# Antibody Fv design against a Parvularcula Sel1 repeat family protein

Target, a Sel1 repeat family protein from Parvularcula (residues written without a prefix): MSIETRIEEILSAERVPSADEMYRMGIEASTGVEGGGVDLVAAHKWFNLAALQGNEEAMFYRRQITEEMDSRQVAAAQRDAREWLRKHRPAVTPAA

Starting Fv (heavy chain H: and light chain L:, each numbered sequentially): VH: QVQLQESGPGLVAPSQSLSITCTVSGFSLTKYVINWVRQPPGKGLEWLGMILFKRRTNYNSALKSRLSISKDNSKSQVFLKMNSLHTDDTARYYCARLGNSGDDYWGQGTTLTVSS VL: DIVLTQSPASLSASVGETVTITCRASGNNYGNLAWYQQKQGKSPQLLVYYADKTADGVPSRFSGSGSGTQYSLKINSLQPEDFGSYYCQHANFLSSTFGGGTKLEIK

Folding the sequences together gives this model.
């Protein structure tokens, strides 16, 4: 890992998106971004993270987007969400 | 460059069926959701339905029994069908790529008149 | 299903005035709200997305605000080209909803 990459990770950790921002990132990825189109893996990741942070609407949309995915895509999204959490440790702990 | 263009019959009699074609360019239908929206003369916008990148469809619940959306990815075409037309279905019909990230693309719309 | 209630239905204002149009969502919209302008005979055009993000090429006199169930579009220093209809919108990969619209007439 380069020093530039470490610096970027530190700076982005101070800018953790809120649950509602993560939800909107999931909506964006699931409807198609300019130049990239629909990214189902990213959509599932952001809905999953938003749900963990308390956005209940994201839980429903995670389930709905899963219907458009195969098992390989779901596994990738789950792995990406775990990796994101490891790197960014959310500022707000989900309520038990 | 992204473009959408609607093509339809213009005039249809009541009780008949509508078929409108949306031809897209500049992007793949396998990567974007396409929406259908209509606007009666002098009135507001009404969402009709959408077709997802893998052909799943969702419809306005008030119109669902009369609507069918399909597509042909290889021809870059999306199709709207509406059965049992009424004079109230007179409207301009749009297809649109409605993103949630600052870029939306609309066709110019095609007018349908339902009249005997 | 989110229902969007837009007010006022029509509005008359003079060039140079500041106007505000409101949109109430039937439930929390989580900031996922857009504003469109539609001029006579034209397709709708995006002004604002995510409640307060201005779309590219939109004049800075347009601004959106709001959260939860309450949202607003503000037009500062109204210009003659601003008259037309305005719609709020919520959309995702399952459905889309438009407000009933506001017809803005320039005095």
């Amino acid at each position: 890992m380069s020093i530039e990459t470490r610096i970027e990770e530190i700076l982005s950790a101070e800018r953790v998106p809120s649950a509602d921002e993560m939800y909107r990132m999931g909506i964006e990825a699931s409807t198609g971004v300019e130049g990239g189109g629909v990214d189902l893996v990213a959509a599932h990741k952001w809905f999953n993270l938003a749900a963990l942070q308390g956005n209940e609407e994201a839980m429903f949309y995670r389930r709905q987007i899963t219907e458009e995915m195969d098992s390989r895509q779901v596994a990738a999204a789950q792995r990406d969400a775990r990796e994101w959490l490891r790197k960014h440790r959310p500022a707000v702990t989900p309520a038990a | 460059q992204v473009q959408l263009q609607e093509s339809g019959p213009g005039l249809v009699a009541p009780s008949q069926s509508l078929s409108i074609t949306c031809t897209v360019s500049g992007f793949s239908l396998t990567k974007y959701v396409i929406n259908w929206v209509r606007q009666p003369p002098g009135k507001g916008l009404e969402w009709l339905g959408m077709i997802l990148f893998k052909r799943r469809t969702n419809y306005n619940s008030a119109l669902k029994s009369r609507l069918s959306i399909s597509k042909d990815n290889s021809k870059s075409q999306v199709f709207l069908k509406m059965n049992s037309l009424h004079t109230d279905d007179t409207a301009r019909y749009y297809c649109a790529r409605l993103g949630n990230s600052g870029d939306d693309y609309w066709g110019q719309g095609t007018t349908l008149t339902v009249s005997s | 299903d989110i229902v969007l209630t837009q007010s006022p239905a029509s509005l008359s204002a003079s060039v140079g005035e500041t106007v505000t149009i409101t949109c109430r969502a039937s439930g929390n919209n989580y900031g996922n709200l857009a504003w469109y302008q539609q001029k006579q005979g034209k397709s709708p055009q995006l002004l604002v997305y995510y409640a307060d993000k201005t779309a590219d090429g939109v004049p800075s006199r347009f601004s959106g605000s709001g959260s939860g169930t309450q949202y607003s579009l503000k037009i500062n220093s109204l210009q003659p080209e601003d008259f037309g209809s305005y719609y709020c919108q919520h959309a995702n990969f399952l459905s889309s909803t438009f407000g009933g619209g506001t017809k803005l007439e320039i005095k």

Every structure and binding effect here comes from computation, and none has been measured.

## 1. L:F93I

Swapping L:F93 in CDR-L3 for isoleucine is predicted to destabilize the complex severely. In the parent, which is the best design so far and here the starting Fv, the ring lies against S30, F47, Y61, Q64 and I65, all on target helices. The mutant cannot be placed reliably on the target, so its contacts are unknown. Isoleucine keeps the hydrophobic character, which suggests that this site also needs the reach and flat face of a ring. The parent keeps L:F93.

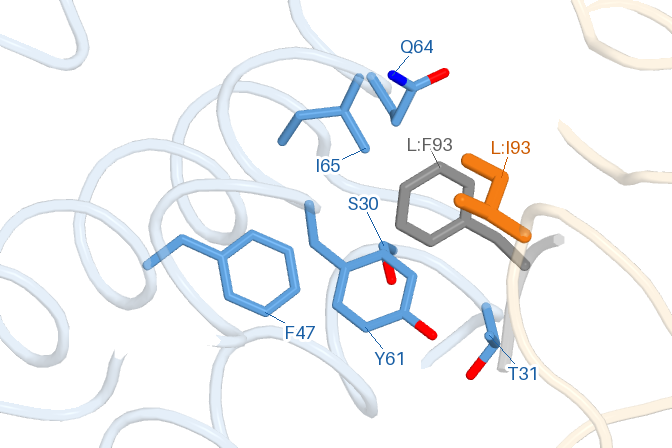
L:F93I beside S30, T31, F47, Y61, Q64 and I65, with the old side chain in gray, the new one in orange and target residues in blue. Dashes in these pictures mark polar contacts in a single prediction; the discussion ignores those that don't recur across predictions.

## 2. H:D103P

H:D103P, in CDR-H3, gives a far poorer predicted binder. The parent's aspartate sits close to the like charge of E34, on a target loop. Proline removes that charge, but the mutant has no trustworthy modelled pose. It also removes a backbone NH and restricts the backbone, so it may distort the base of CDR-H3, where H:R97 and H:Y105 hold E34. The swap is dropped, and it leaves open whether the charge itself is a liability.

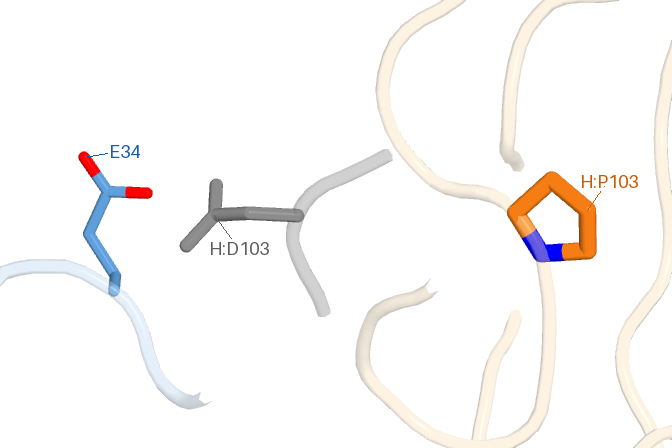
H:D103P near E34, with the mutant laid onto the parent's pose.

## 3. L:A91V

Predicted affinity is lower with L:A91V in CDR-L3. The alanine only grazes I27, and valine makes no consistent contact with the target. The larger changes are elsewhere: H:Y32 loses its contact with G32 and its hydrogen bonds to the backbone of V33 and G35. L:Y50 gains packing against E28, while L:K53 comes near the like charge of R24. A branched residue here may shift how the Fv sits, loosening its hold on the target's glycine-rich loop. Alanine stays.

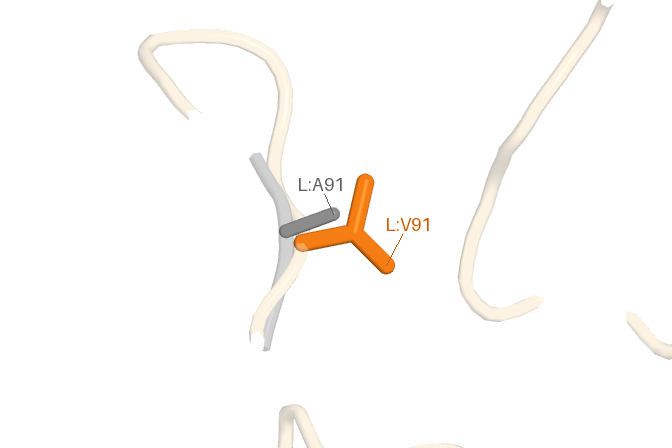
L:A91V, with the parent laid onto the mutant's pose and no target residue near enough to be drawn.

## 4. H:F53V

The CDR-H2 swap H:F53V is computed to be favorable. Phenylalanine touches V38, L40 and E68, whereas valine keeps only V38, so the shorter contact list does not itself explain the gain. One possibility is that the ring crowds this spot or screens the E68 carboxylate from water, while a compact aliphatic group meets V38 at neither cost. This mutant becomes the parent.

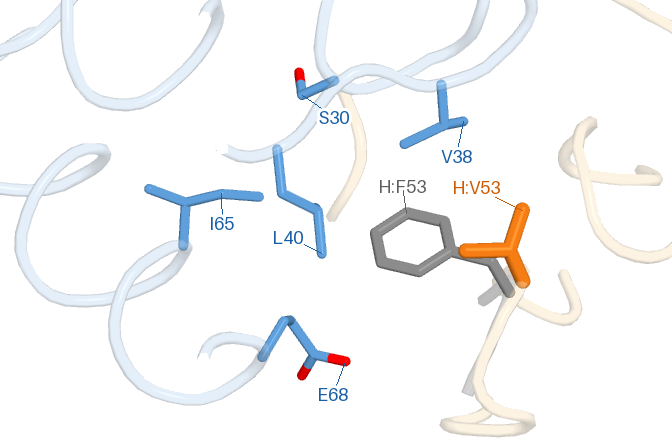
H:F53V with S30, V38, L40, I65 and E68.

## 5. L:N32I

L:N32I, in CDR-L1, is predicted to stabilize the complex. The parent's asparagine makes only glancing contact with R24 and I27. Isoleucine settles against Y23, R24 and I27, which span about a turn of one helix. An aromatic ring, the aliphatic stem of an arginine and another isoleucine can form a nonpolar surface, which probably suits a hydrocarbon better than an amide. H:Y32 loses its contact with G32, but the net result is a gain and L:I32 is carried forward.

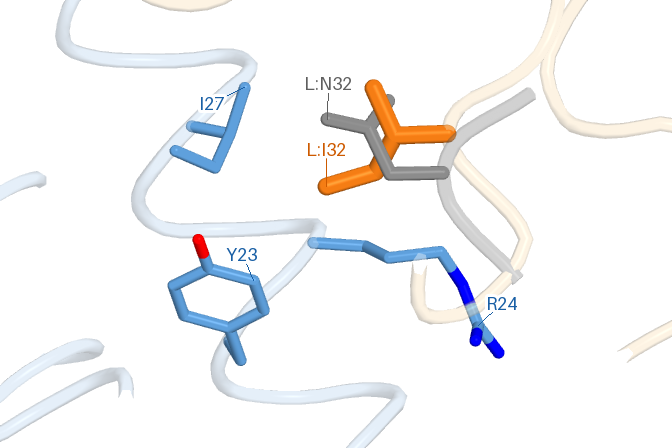
L:N32I with Y23, R24 and I27.

## 6. L:Y30F

With L:Y30F in CDR-L1, predicted affinity is essentially unchanged. Both rings rest against D20, Y23 and E57, and the binder backbone keeps its hydrogen bond to R24. The tyrosine hydroxyl therefore seems to add little, even with acidic residues nearby. With nothing gained, the parent keeps tyrosine.

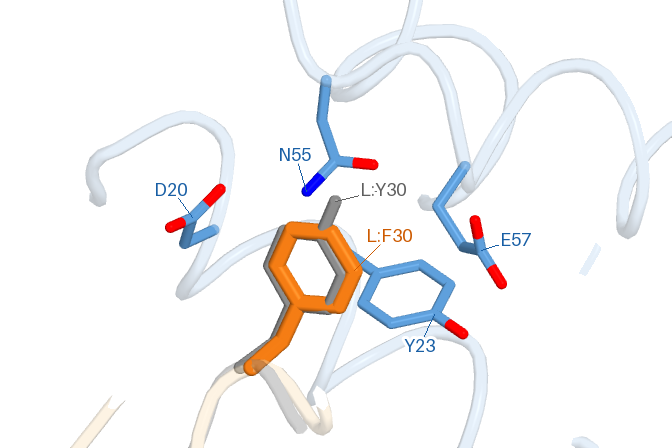
L:Y30F with D20, Y23, N55 and E57.

## 7. L:F93T

L:F93T is computed to be strongly unfavorable. Threonine only brushes I27, S30, Y61, Q64 and I65, and it does not reach F47 as the ring does. H:N100 and L:N92 also lose their packing against I27, and H:R56 loses its salt bridge to E68. New contacts, from H:L52 to E68, H:R56 to the Q64 backbone and L:Y50 to E28, do not compensate.

Both a nonpolar and a polar branched replacement fare much worse here, so the phenylalanine appears to be an anchor that fills the space between helices and steadies its neighbours. It is retained.

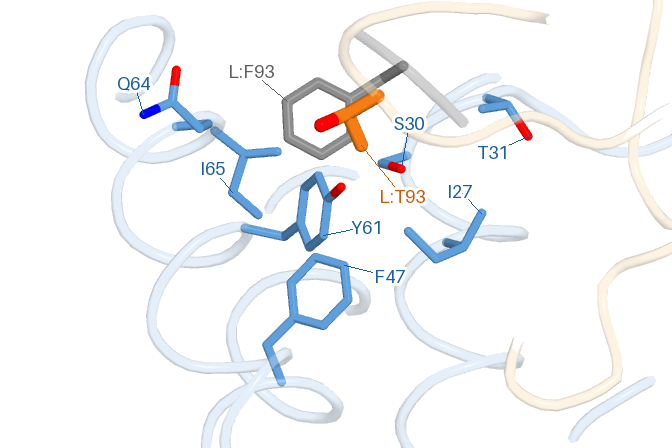
L:F93T with I27, S30, T31, F47, Y61, Q64 and I65.

## 8. H:V33N

The CDR-H1 mutant H:V33N is a better predicted binder. Valine sits at the edge of contact with S30, T31 and V38, while asparagine forms a hydrogen bond to the S30 backbone. H:K54 also gains contact with L40. S30 lies near the end of a helix, where backbone carbonyls often lack partners, so an amide is a plausible fit. The gain may come from turning a marginal contact into a definite one. H:N33 joins the parent.

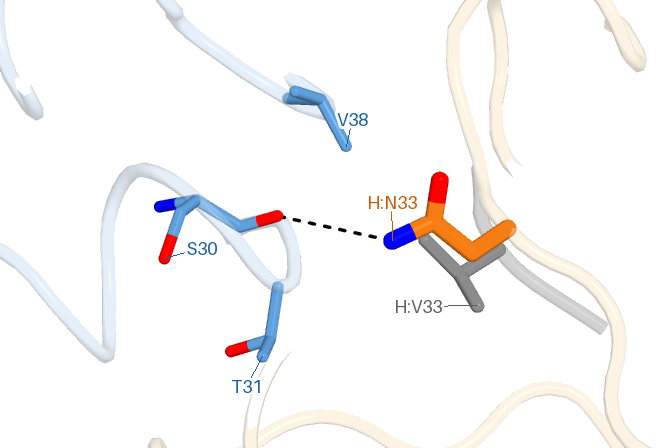
H:V33N with S30, T31 and V38.

## 9. H:N33L

Changing that asparagine to leucine, H:N33L, is computed to be about neutral. The hydrogen bond to S30 goes, and leucine leans on T31 instead. That particular bond is thus replaceable. Asparagine and leucine have similar shapes and both extend further than valine, so reaching the end of this helix may matter more than polarity. The parent keeps H:N33.

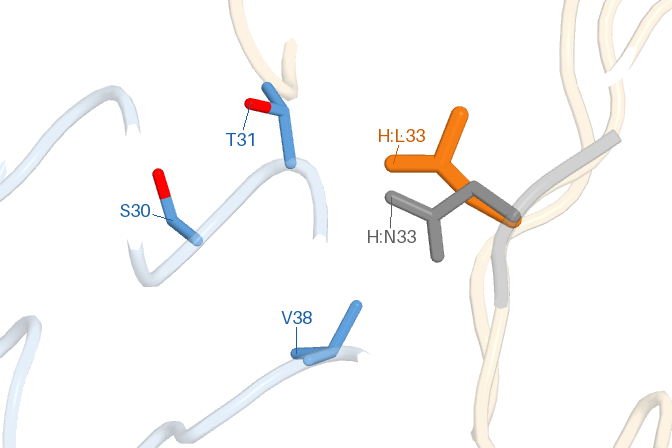
H:N33L with S30, T31 and V38.

## 10. L:L94I

L:L94I in CDR-L3 leaves the predicted stability of the complex about where it was. Leucine lies across F60, Y61 and Q64, and isoleucine keeps Y61 and Q64 but gives up F60. The F60 contact seems to contribute little, and either aliphatic shape can cover this face of the helix. Leucine remains in place.

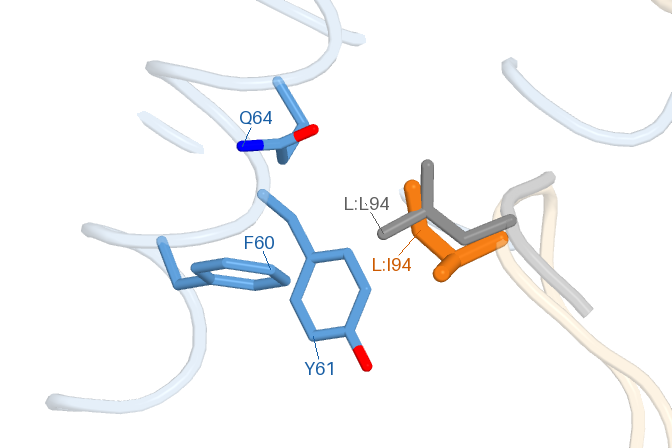
L:L94I with F60, Y61 and Q64.

## 11. L:A91Y

The L:A91Y mutant is neither a better nor a poorer predicted binder. Despite its size, tyrosine only skims I27, just as alanine does. Bulk alone therefore cannot account for the penalty with valine. Branching next to the backbone might, though the contacts do not settle this. The swap is not adopted.

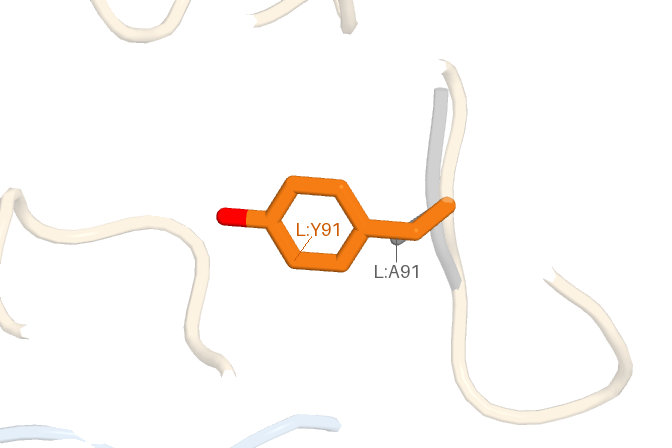
L:A91Y, with no target residue close enough to be drawn.

## 12. L:N92Q

Lengthening L:N92 in CDR-L3 to glutamine is predicted to destabilize the complex. Asparagine fits against I27 and Y61 and forms a hydrogen bond with Y61. Glutamine still touches Y61, but it leaves I27 and bonds to E57 instead. L:F93 loses F47, L:L94 loses F60 and H:K54 loses L40, while H:R56 gains a hydrogen bond to the Q64 backbone. The extra methylene probably carries the amide past its best partner and unseats the neighbouring anchor. L:N92 is kept.

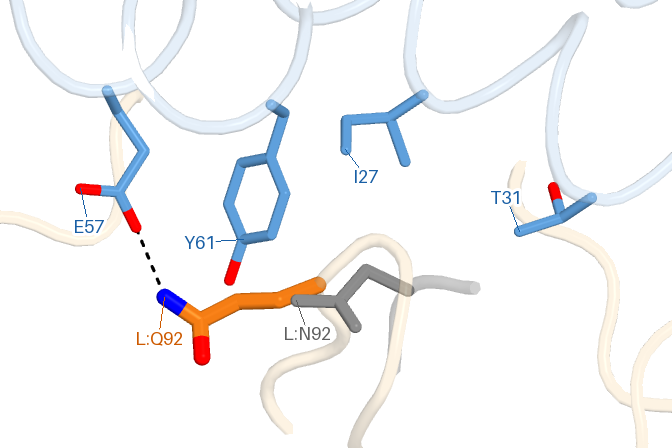
L:N92Q with I27, T31, E57 and Y61.

## 13. L:Y50V

Predicted affinity hardly moves with L:Y50V in CDR-L2. Tyrosine lies along R24 and forms a hydrogen bond with its backbone, whereas valine has only faint contact with R6 and E28. Packing against E28 passes from H:S101 to H:N100, and L:I32 loses Y23. The contacts do not explain why these losses cost so little, but they show that a well-connected residue need not be essential in the prediction. The parent is unchanged.

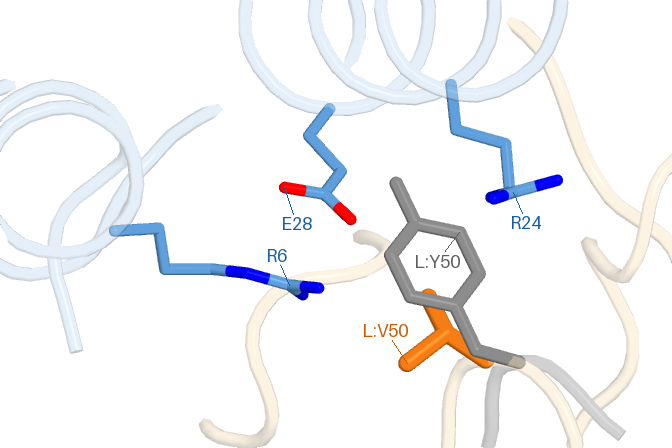
L:Y50V with R6, R24 and E28.

## 14. H:V53I

H:V53I is computed to make no clear difference. Isoleucine keeps V38 and adds L40, and H:R56 picks up a hydrogen bond to the Q64 backbone. The original phenylalanine also touched L40, so that contact seems neither to help much nor to explain the ring's disadvantage. Valine and isoleucine are both less bulky than the ring and both stay clear of E68, consistent with a preference for a compact aliphatic group. The parent retains valine.

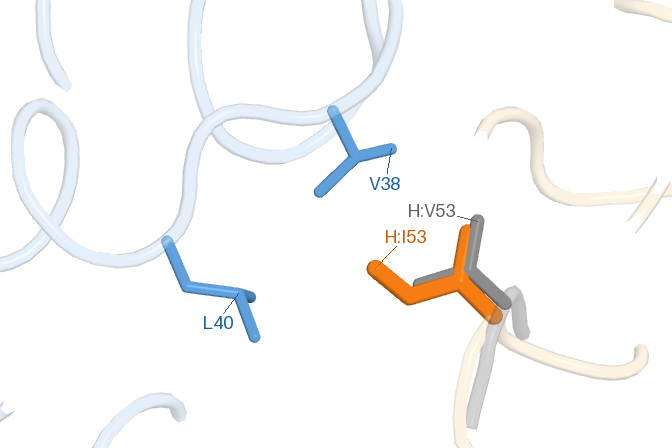
H:V53I with V38 and L40.

## 15. H:K31M

Replacing H:K31 in CDR-H1 with methionine gives a comparable predicted binder. Both residues make the same backbone-to-backbone hydrogen bond with V38, and methionine also lies over G36 and G37. Glycines offer little nonpolar surface, which may be why the added contact brings no clear benefit. The position seems to work mainly through its backbone, and lysine stays.

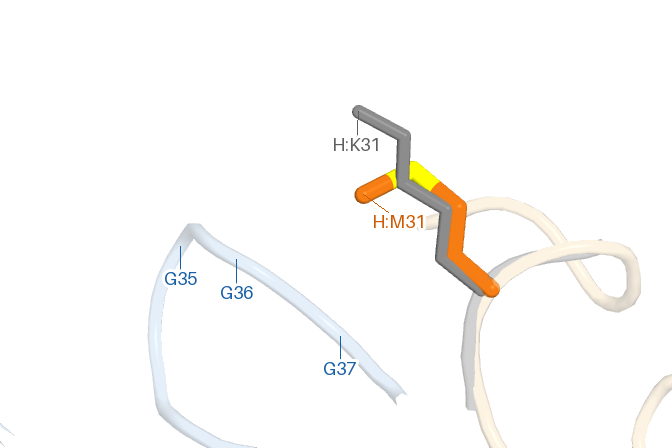
H:K31M with G35, G36 and G37.

## 16. H:L52Y

H:L52Y in CDR-H2 is computed to be unfavorable. In the current parent, leucine rests against E68, but tyrosine finds no lasting contact with the target. The hydrogen bond from H:N33 to S30 disappears, as do the contacts of H:K54 with L40 and L:N92 with I27. New hydrogen bonds from H:K54 to the E68 backbone and from L:Y50 to E28 do not make up the loss. The ring is probably too large for this spot and displaces its neighbours. The parent keeps leucine.

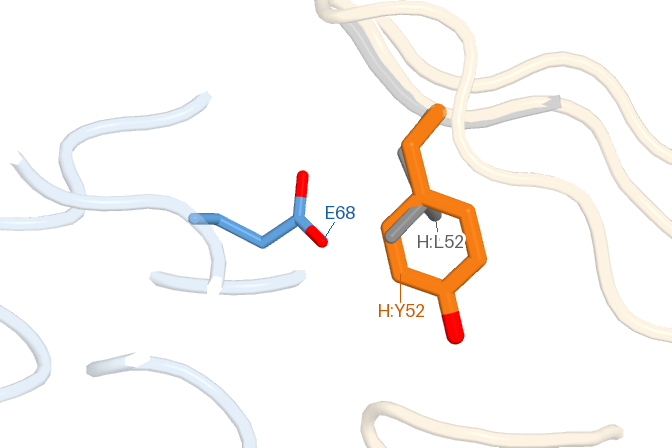
H:L52Y with E68.

## The best design

The best design carries H:F53V, L:N32I and H:V33N. It is a far better predicted binder than the starting Fv, and its interface is modelled with confidence.

Final Fv: VH: QVQLQESGPGLVAPSQSLSITCTVSGFSLTKYNINWVRQPPGKGLEWLGMILVKRRTNYNSALKSRLSISKDNSKSQVFLKMNSLHTDDTARYYCARLGNSGDDYWGQGTTLTVSS VL: DIVLTQSPASLSASVGETVTITCRASGNNYGILAWYQQKQGKSPQLLVYYADKTADGVPSRFSGSGSGTQYSLKINSLQPEDFGSYYCQHANFLSSTFGGGTKLEIK

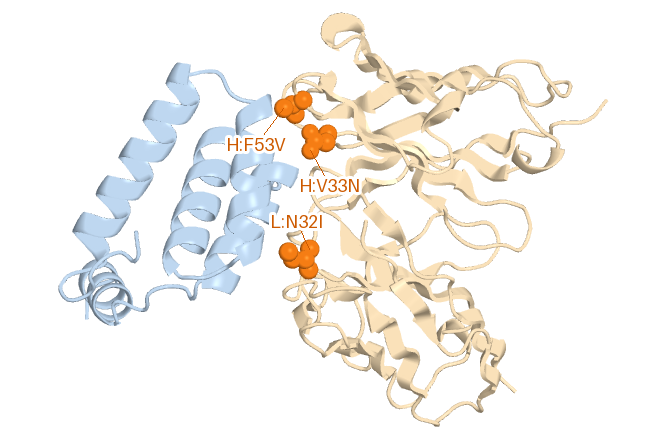
The whole final complex, with the target in pale blue, the binder in pale orange and side chains that differ from the start as orange spheres.

## What this target wants from a binder

On the helical surface, the predictions favor an aromatic anchor at L:93, filling the site formed by S30, F47, Y61, Q64 and I65. Beside it they favor a short amide at L:92 for I27 and Y61, and a nonpolar side chain at L:32 for Y23, R24 and I27. Either tested ring serves at L:30, and either leucine or isoleucine at L:94.

On the heavy chain, they favor asparagine or leucine at H:33 to reach S30 or T31, valine or isoleucine at H:53 against V38, and leucine over tyrosine at H:52. The glycine-rich loop is held largely through its backbone, by H:K31 and H:Y32. E34 is engaged by H:R97, H:Y105 and H:D103, which in the final model bonds to the E34 backbone despite their like charges. H:R56 engages Q64 and E68. The contacts of H:Y32, H:R56, H:R97 and H:Y105 look worth preserving, though no swap tests them directly.

The predictions argue against smaller branched residues at L:93, proline at H:103, glutamine at L:92, valine at L:91 and aromatic bulk at H:52 or H:53. Extra contact at H:31 brings no clear computed gain, and L:50 tolerates losing its ring. The favorable swaps either bring a marginal side chain into definite contact or trim a bulky one, while leaving the CDR-L3 anchor intact.